# Shaping a minibinder against TsaE

TsaE, here from Flavobacteriales, is a bacterial protein that helps make the tRNA modification threonylcarbamoyladenosine. The site was a largely helical surface, bordered by strands and loops, where acidic side chains mingled with aromatic and aliphatic ones.

Target sequence: MVIEYSLNDLDIIAQTILSVITHKVIIFNGDMGTGKTTLIKALVKQLGSKDDVSSPTFSLVNTYETSNWDIYHFDLYRLNSIEEAYDFGIEDYFISDNWLFIEWPEIIKELLPNDYHIISLETLGVEKRQLTLK

Starting binder, 89 residues: MSLADVLERIVDLRLELAHAEGEEKKALARELRELYREARKFPPEEARELFRIPPKFQREHGQFYELDPEEAEAGAEELRRLLRAARRQ

Modelled complex:
């Protein structure tokens, strides 16, 4: 599925994404500045969390709470090796039956479960983006 | 083997992996991945409470590799105790 959207319409786009996905694990591809964290903020809001969303800066993961699930937001930009992912026990999160939103997934790509979605973001203009959902 | 038994073994391997290096760490990582595959065979709906214990514990107590060896071993023992207790429910 391919969607073009304005950054001003993120709530509608997040609602659309959640209406069609079948897995709670989502990886996010896109260059810096394409709006991955901003989209994740909208998704977290749509899932019913009131927590503030930001990129994890001092740990690999932020946790946001809802009534039904936890939401684990990973930012792996600073991850240097797959061994650090093993140390962190990232697969404990994969099996936890909670939401996982993963930015910068390349180093841990081989650790991902078989069933996950891929969101890829591209800049089309100042406020315009293209989202590909697989 | 019960899901709690699998998760307890995962705790043991994660503790050992935190203190391993090089080729031994890679071998432990491969064993660990096999245990996660075994854990995934359990239905999430029936096993959800057990699956959620390890990441919540890590959020509250830190990662094994961040702790000195005595703290890491104490953490692993507490996590195993929590998994055994949840199995009885």
């Amino acid at each position: 599925m391919v969607i073009e959207y304005s950054l001003n319409d993120l709530d509608i786009i997040a609602q659309t994404i959640l209406s069609v996905i079948t897995h709670k694990v989502i990886i996010f591809n896109g260059d810096m500045g394409t709006g991955k964290t901003t989209l994740i903020k909208a998704l977290v809001k749509q899932l019913g969390s009131k927590d503030d969303v930001s990129s994890p800066t001092f740990s690999l993961v932020n946790t946001y709470e809802t009534s039904n699930w936890d939401i684990y937001h990973f930012d792996l930009y600073r991850l240097n090796s797959i061994e650090e992912a093993y140390d962190f026990g990232i697969e404990d999160y994969f099996i936890s039956d909670n939401w996982l939103f993963i930015e910068w997934p390349e180093i841990i790509k081989e650790l991902l479960p078989n069933d996950y979605h891929i969101i890829s973001l591209e800049t089309l203009g100042v406020e315009k983006r293209q989202l590909t959902l697989k | 083997m019960s899901l709690a038994d699998v998760l307890e073994r995962i705790v043991d391997l994660r503790l050992e992996l935190a203190h391993a290096e090089g080729e031994e760490k890679k071998a432990l990582a491969r064993e660990l991945r096999e245990l996660y595959r075994e854990a995934r065979k359990f239905p999430p709906e029936e096993a959800r409470e057990l699956f959620r214990i390890p990441p919540k514990f890590q959020r509250e107590h830190g990662q094994f590799y961040e702790l000195d060896p005595e703290e890491a071993e104490a953490g692993a023992e507490e996590l195993r105790r929590l998994l055994r207790a949840a199995r009885r429910q």

Every structure and binding outcome here came from computation, and none from measurement. Each mutant was built on, and compared with, the best design so far, called the incumbent.

## The acidic patch and its rim

After p.Arg14Leu/p.Tyr36Asn, the binder was predicted to bind far more loosely. In helix 1, binder Arg14 had formed a salt bridge with target Asp92 and hydrogen bonds to the backbone of target Asp87 and Phe88. In helix 2, binder Tyr36 had hydrogen-bonded to the same Asp92 and rested against target Glu91 and Ile95. Leucine lacks the charge and asparagine the reach, though the mutant gave no reliable pose to inspect.

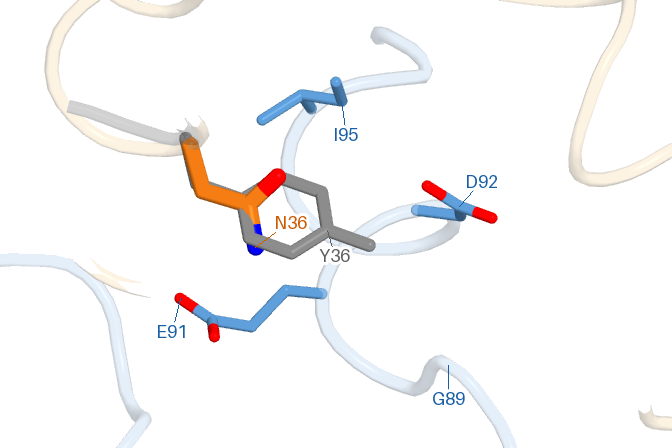
The p.Tyr36Asn change overlaid on the earlier pose near target Glu91, Asp92 and Ile95, with the old side chain gray, the new one orange and target residues blue. In every panel, a dashed line is a polar contact in that particular model; the text follows the consensus of the predictions, so the two can differ.

Relative to the incumbent, p.Arg14Ser/p.Tyr65Val greatly weakened the predicted association. Serine is too short to replace arginine's network, and valine removed a ring in the binder's loop that had leaned on target Asp87. Again no trustworthy pose emerged, and the starting design stayed.

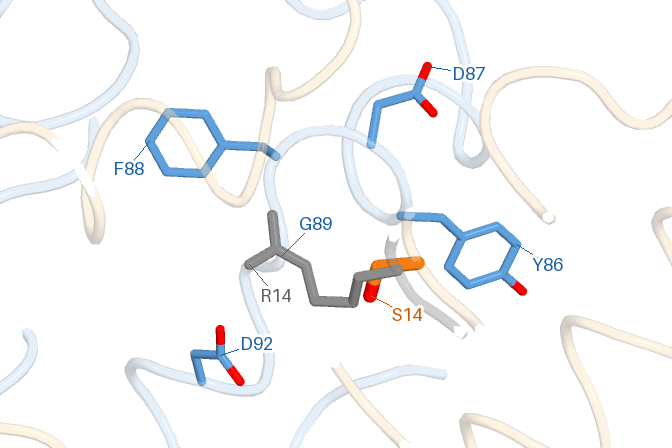
The p.Arg14Ser change overlaid on the earlier pose near target Asp87, Phe88 and Asp92.

The binder bearing p.Ala29Tyr/p.Gln58Arg was expected to engage the target much less tightly than the incumbent. Binder Tyr29 kept alanine's contact with target Tyr86 and reached Glu83 and Asp87, but Arg58, in helix 3, lost glutamine's hydrogen bond to target Asp92. The pose shifted and binder Arg14 lost its salt bridge, suggesting that the added bulk displaced more than it contributed.

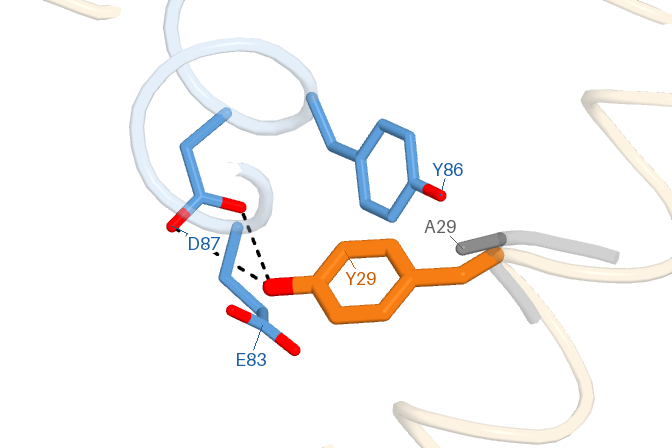
The p.Ala29Tyr change with target Glu83, Tyr86 and Asp87.

## Helix 3 and the packing around it

Judged against the incumbent, p.Ala18Val/p.Pro55Val conferred improved predicted binding. In helix 1, binder Val18 settled against target Asp87, which alanine had only grazed. Binder Val55 retained proline's contacts with target Tyr72, Asp92 and Tyr93. Valine may have filled space at the first position and, by restoring a backbone amide hydrogen, eased the helix at the second. Both changes were carried forward.

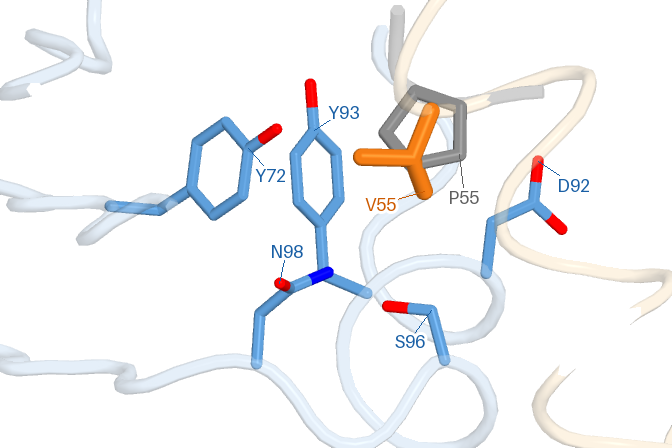
The p.Pro55Val change with target Tyr72, Asp92 and Tyr93.

Once p.Lys26His/p.Phe51Leu was introduced, the design became a tighter binder in the prediction. Binder Lys26, in helix 2, had simply touched target Glu83, whereas histidine hydrogen-bonded to it and also lay against Tyr86. Binder Leu51, in helix 3, touched only target Ile95, while phenylalanine had spread over Asp92 and Ser96 too. The smaller side chain may have left room for its neighbours, as binder Arg52 and Gln58 gained hydrogen bonds to target Asn98 and Asp92, respectively. This mutant became the incumbent.

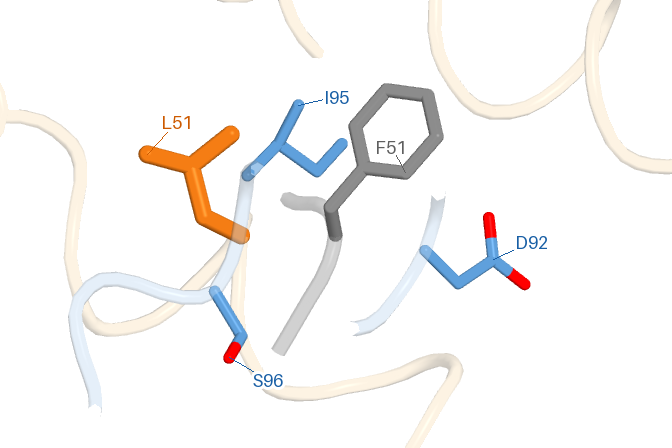
The p.Phe51Leu change with target Asp92, Ile95 and Ser96.

After p.Val18Ala/p.Gln63Ser, the binder was predicted to bind about as before. Binder Ala18 let go of target Asp87, and Ser63, in the loop, only brushed the target Phe88 on which glutamine had rested. Neither contact seemed essential, hinting that Val55 had mattered more than Val18 earlier. The incumbent was retained.

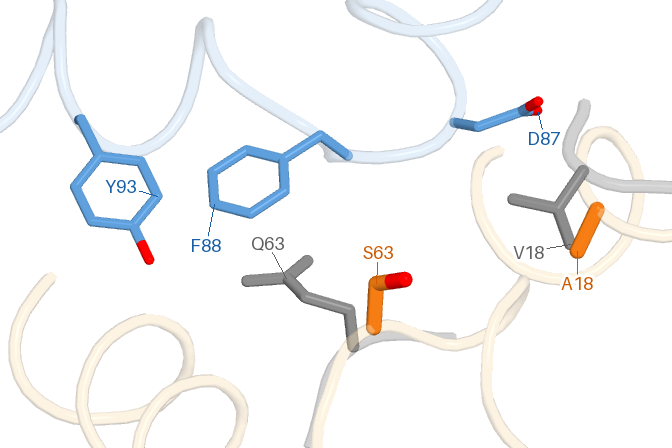
The p.Val18Ala/p.Gln63Ser changes with target Asp87, Phe88 and Tyr93.

Relative to the incumbent, p.Lys41Arg/p.Leu51Phe weakened the computed association. Binder position 41, in helix 2, made no lasting target contact with either side chain. Binder Phe51 regained target Asp92 and Ser96, but Arg14 lost its hydrogen bond to the target Phe88 backbone. Wider contact at one position may have cost fit elsewhere.

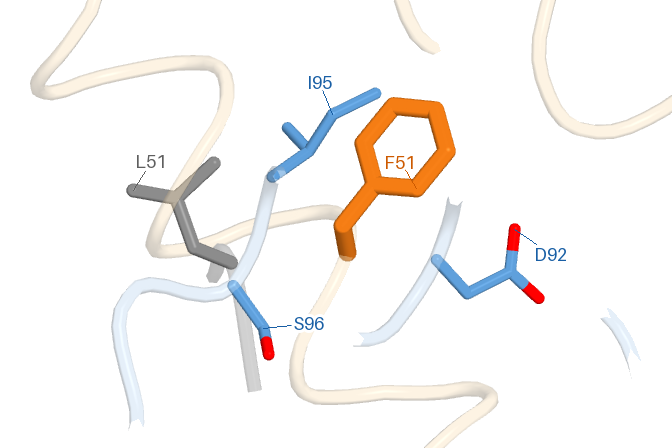
The p.Leu51Phe change with target Asp92, Ile95 and Ser96.

The binder bearing p.Leu51Phe/p.Gln63Ser was predicted to engage the target far less tightly than the incumbent. Binder Ser63 still touched target Phe88, and the Phe51 ring again spread beyond target Ile95. Binder Arg52 lost its bond to target Asn98 and approached the like-charged target Lys24. Since Ser63 had been tolerated in another pairing, phenylalanine was the likelier cause, although it was never tested alone.

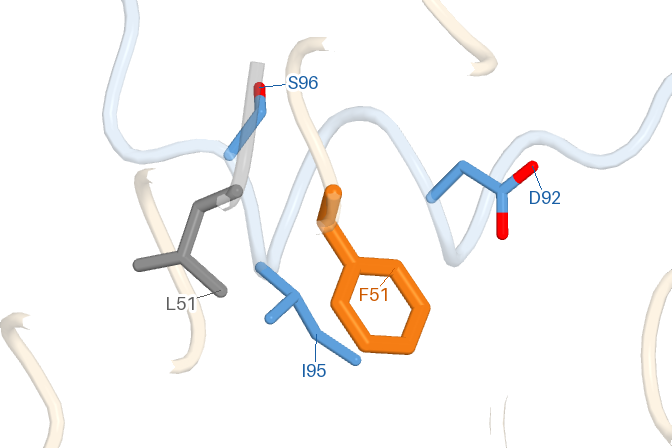
The p.Leu51Phe change beside target Asp92, Ile95 and Ser96.

## The edges and the polar contacts

Judged against the incumbent, p.Val18Tyr/p.Lys56Ile conferred sharply diminished predicted binding. Binder Tyr18 met target Asp87 as valine had, while Ile56, in helix 3, gave up lysine's faint contact with target Asp70. The pose moved, and binder Arg52 came away from target Ser96. An oversized ring or the loss of a positive charge near this acidic surface could have been responsible.

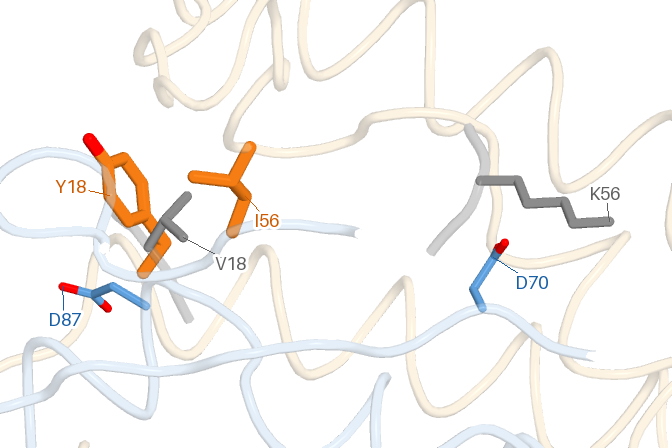
The p.Val18Tyr/p.Lys56Ile changes with target Asp70 and Asp87.

Once p.Val18Ile/p.Tyr65Trp was introduced, the design became neither a clearly tighter nor a weaker binder in the model. Both new side chains only skimmed target Asp87, and binder Trp65 lacked tyrosine's contact with target Phe88. Binder Gln58 also lost its hydrogen bond, while Val55 reached target Ser96. Extra bulk brought no evident benefit, and the incumbent stood.

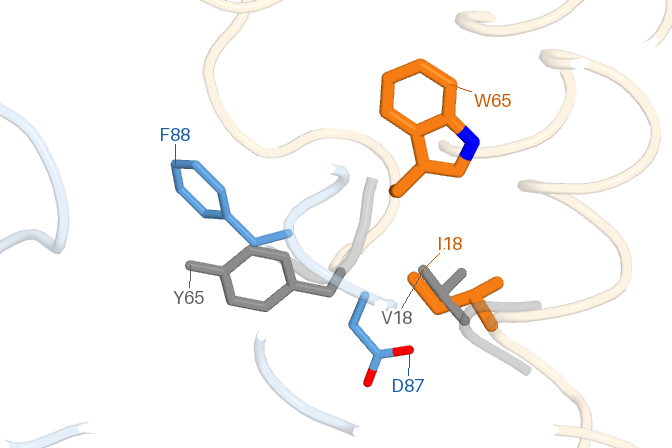
The p.Val18Ile/p.Tyr65Trp changes with target Asp87 and Phe88.

After p.Arg14Lys/p.Arg48Gln, the binder was expected to bind more loosely. Binder Lys14 preserved the salt bridge to target Asp92 but not the backbone hydrogen bonds, which arginine's broad guanidinium group can supply at the same time. In helix 3, binder Gln48 traded a salt bridge with target Asp97 for a hydrogen bond and left Trp69. Either loss could have contributed.

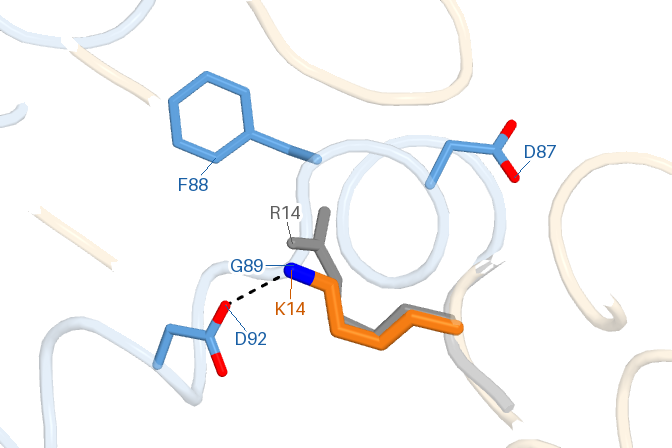
The p.Arg14Lys change with target Asp87, Phe88, Gly89 and Asp92.

Relative to the incumbent, p.Gln58Leu/p.Tyr65Ser severely weakened the modelled association. Binder Leu58 exchanged the hydrogen bond to target Asp92 for nonpolar contact with Phe88 and Tyr93. Binder Ser65 hydrogen-bonded to target Asp87 but left Phe88, and binder Lys25 lost its salt bridge to that aspartate. The new contacts apparently did not compensate for disturbing both aspartates.

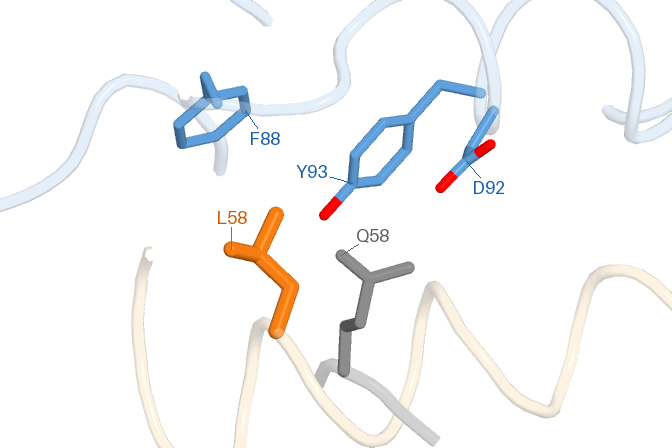
The p.Gln58Leu change with target Phe88, Asp92 and Tyr93.

The binder bearing p.Arg52Thr/p.Gln63Leu was predicted to engage the target less tightly than the incumbent. Binder Arg52 had lain along target Trp69 and hydrogen-bonded to Asn98 and the backbone of Ser96 and Asp97, a loop that the short threonine scarcely reached. Binder Leu63 kept glutamine's contact with target Phe88, making the lost arginine the more plausible cause.

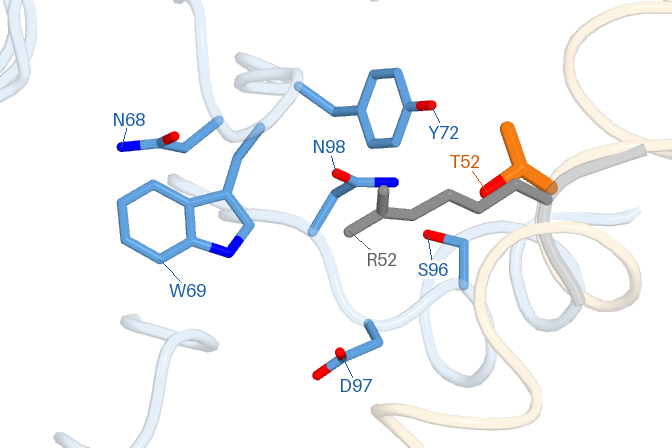
The p.Arg52Thr change with target Trp69, Ser96, Asp97 and Asn98.

## Around target Asp92 and Asp97

Judged against the incumbent, p.Arg14Tyr/p.Tyr36Phe conferred greatly diminished predicted binding. No dependable pose was found, but the chemistry suggested a reason: binder Tyr14 could not form a salt bridge with target Asp92, and Phe36 lacked the hydroxyl that had bonded to it.

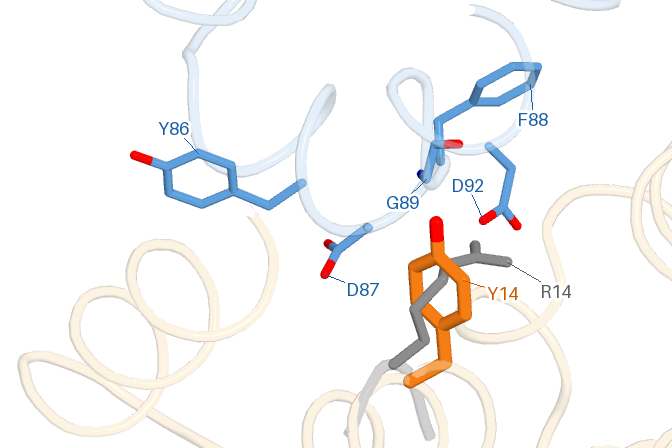
The p.Arg14Tyr change overlaid on the earlier pose near target Asp87, Phe88 and Asp92.

Once p.Arg14Phe/p.Tyr36Leu was introduced, the design became a much weaker binder by prediction. Its placement was also uncertain. Two nonpolar side chains had replaced polar partners of target Asp92, and covering a carboxylate without hydrogen bonds is generally costly.

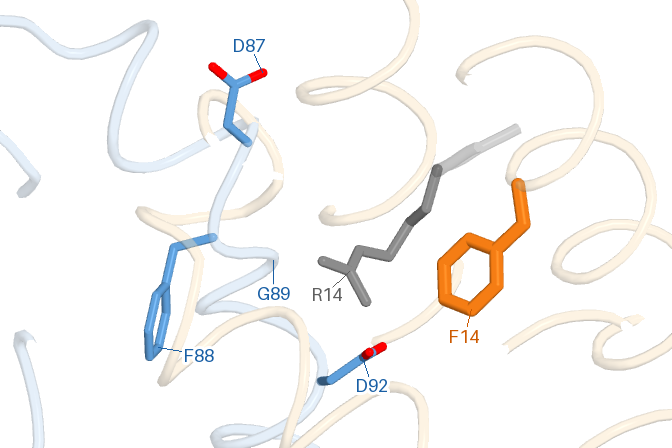
The p.Arg14Phe change overlaid on the earlier pose near target Asp87, Phe88 and Asp92.

After p.Ala29Thr/p.Arg48His, the binder was predicted to bind more loosely. Binder Thr29 rested on target Tyr86 as alanine had, although nearby His26 lost its hydrogen bond to target Glu83. Binder His48, shorter than arginine and mostly uncharged, held neither target Trp69 nor Asp97. Both changes may have played a part.

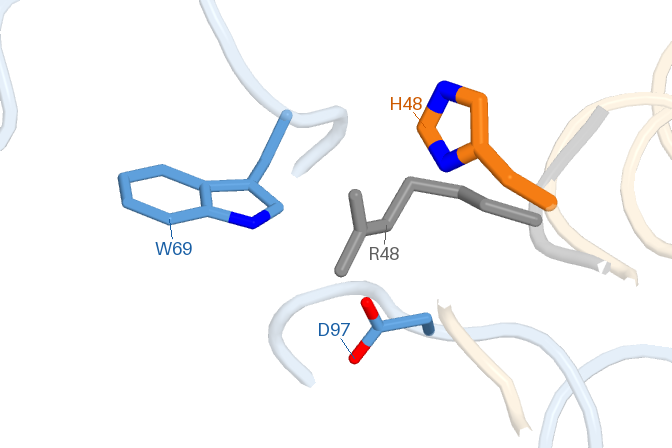
The p.Arg48His change with target Trp69 and Asp97.

## The interface as a whole

The best design carried p.Ala18Val/p.Lys26His/p.Phe51Leu/p.Pro55Val. It was predicted to bind better than the starting design, with a confidently modelled interface.

Its sequence: MSLADVLERIVDLRLELVHAEGEEKHALARELRELYREARKFPPEEARELLRIPVKFQREHGQFYELDPEEAEAGAEELRRLLRAARRQ

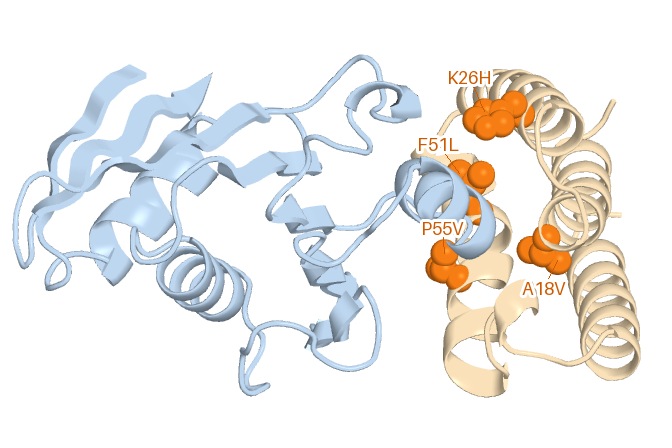
The final complex, with the target pale blue, the binder pale orange and side chains that differ from the start as orange spheres.

Because changes always came in pairs, preferences at single positions remained inferences. The predictions favored surrounding target Asp92 with polar partners: arginine at binder position 14, tyrosine at 36 and glutamine at 58. They also favored arginines at binder positions 48 and 52, long enough to lie against target Trp69 and bond to the loop around Asp97.

Around these anchors, the predictions favored modest side chains on the binder: leucine at 51 against target Ile95, valine at 55 against Tyr93, alanine at 29 against Tyr86, and histidine at 26 to bond with Glu83. Binder positions 18 and 63 allowed some variation, and 65 did best with an aromatic ring. The changes to avoid, by these predictions, were replacing the interface arginines at 14, 48 and 52, stripping hydrogen-bond donors from around target Asp92, and putting large rings at binder positions 18, 29 or 51.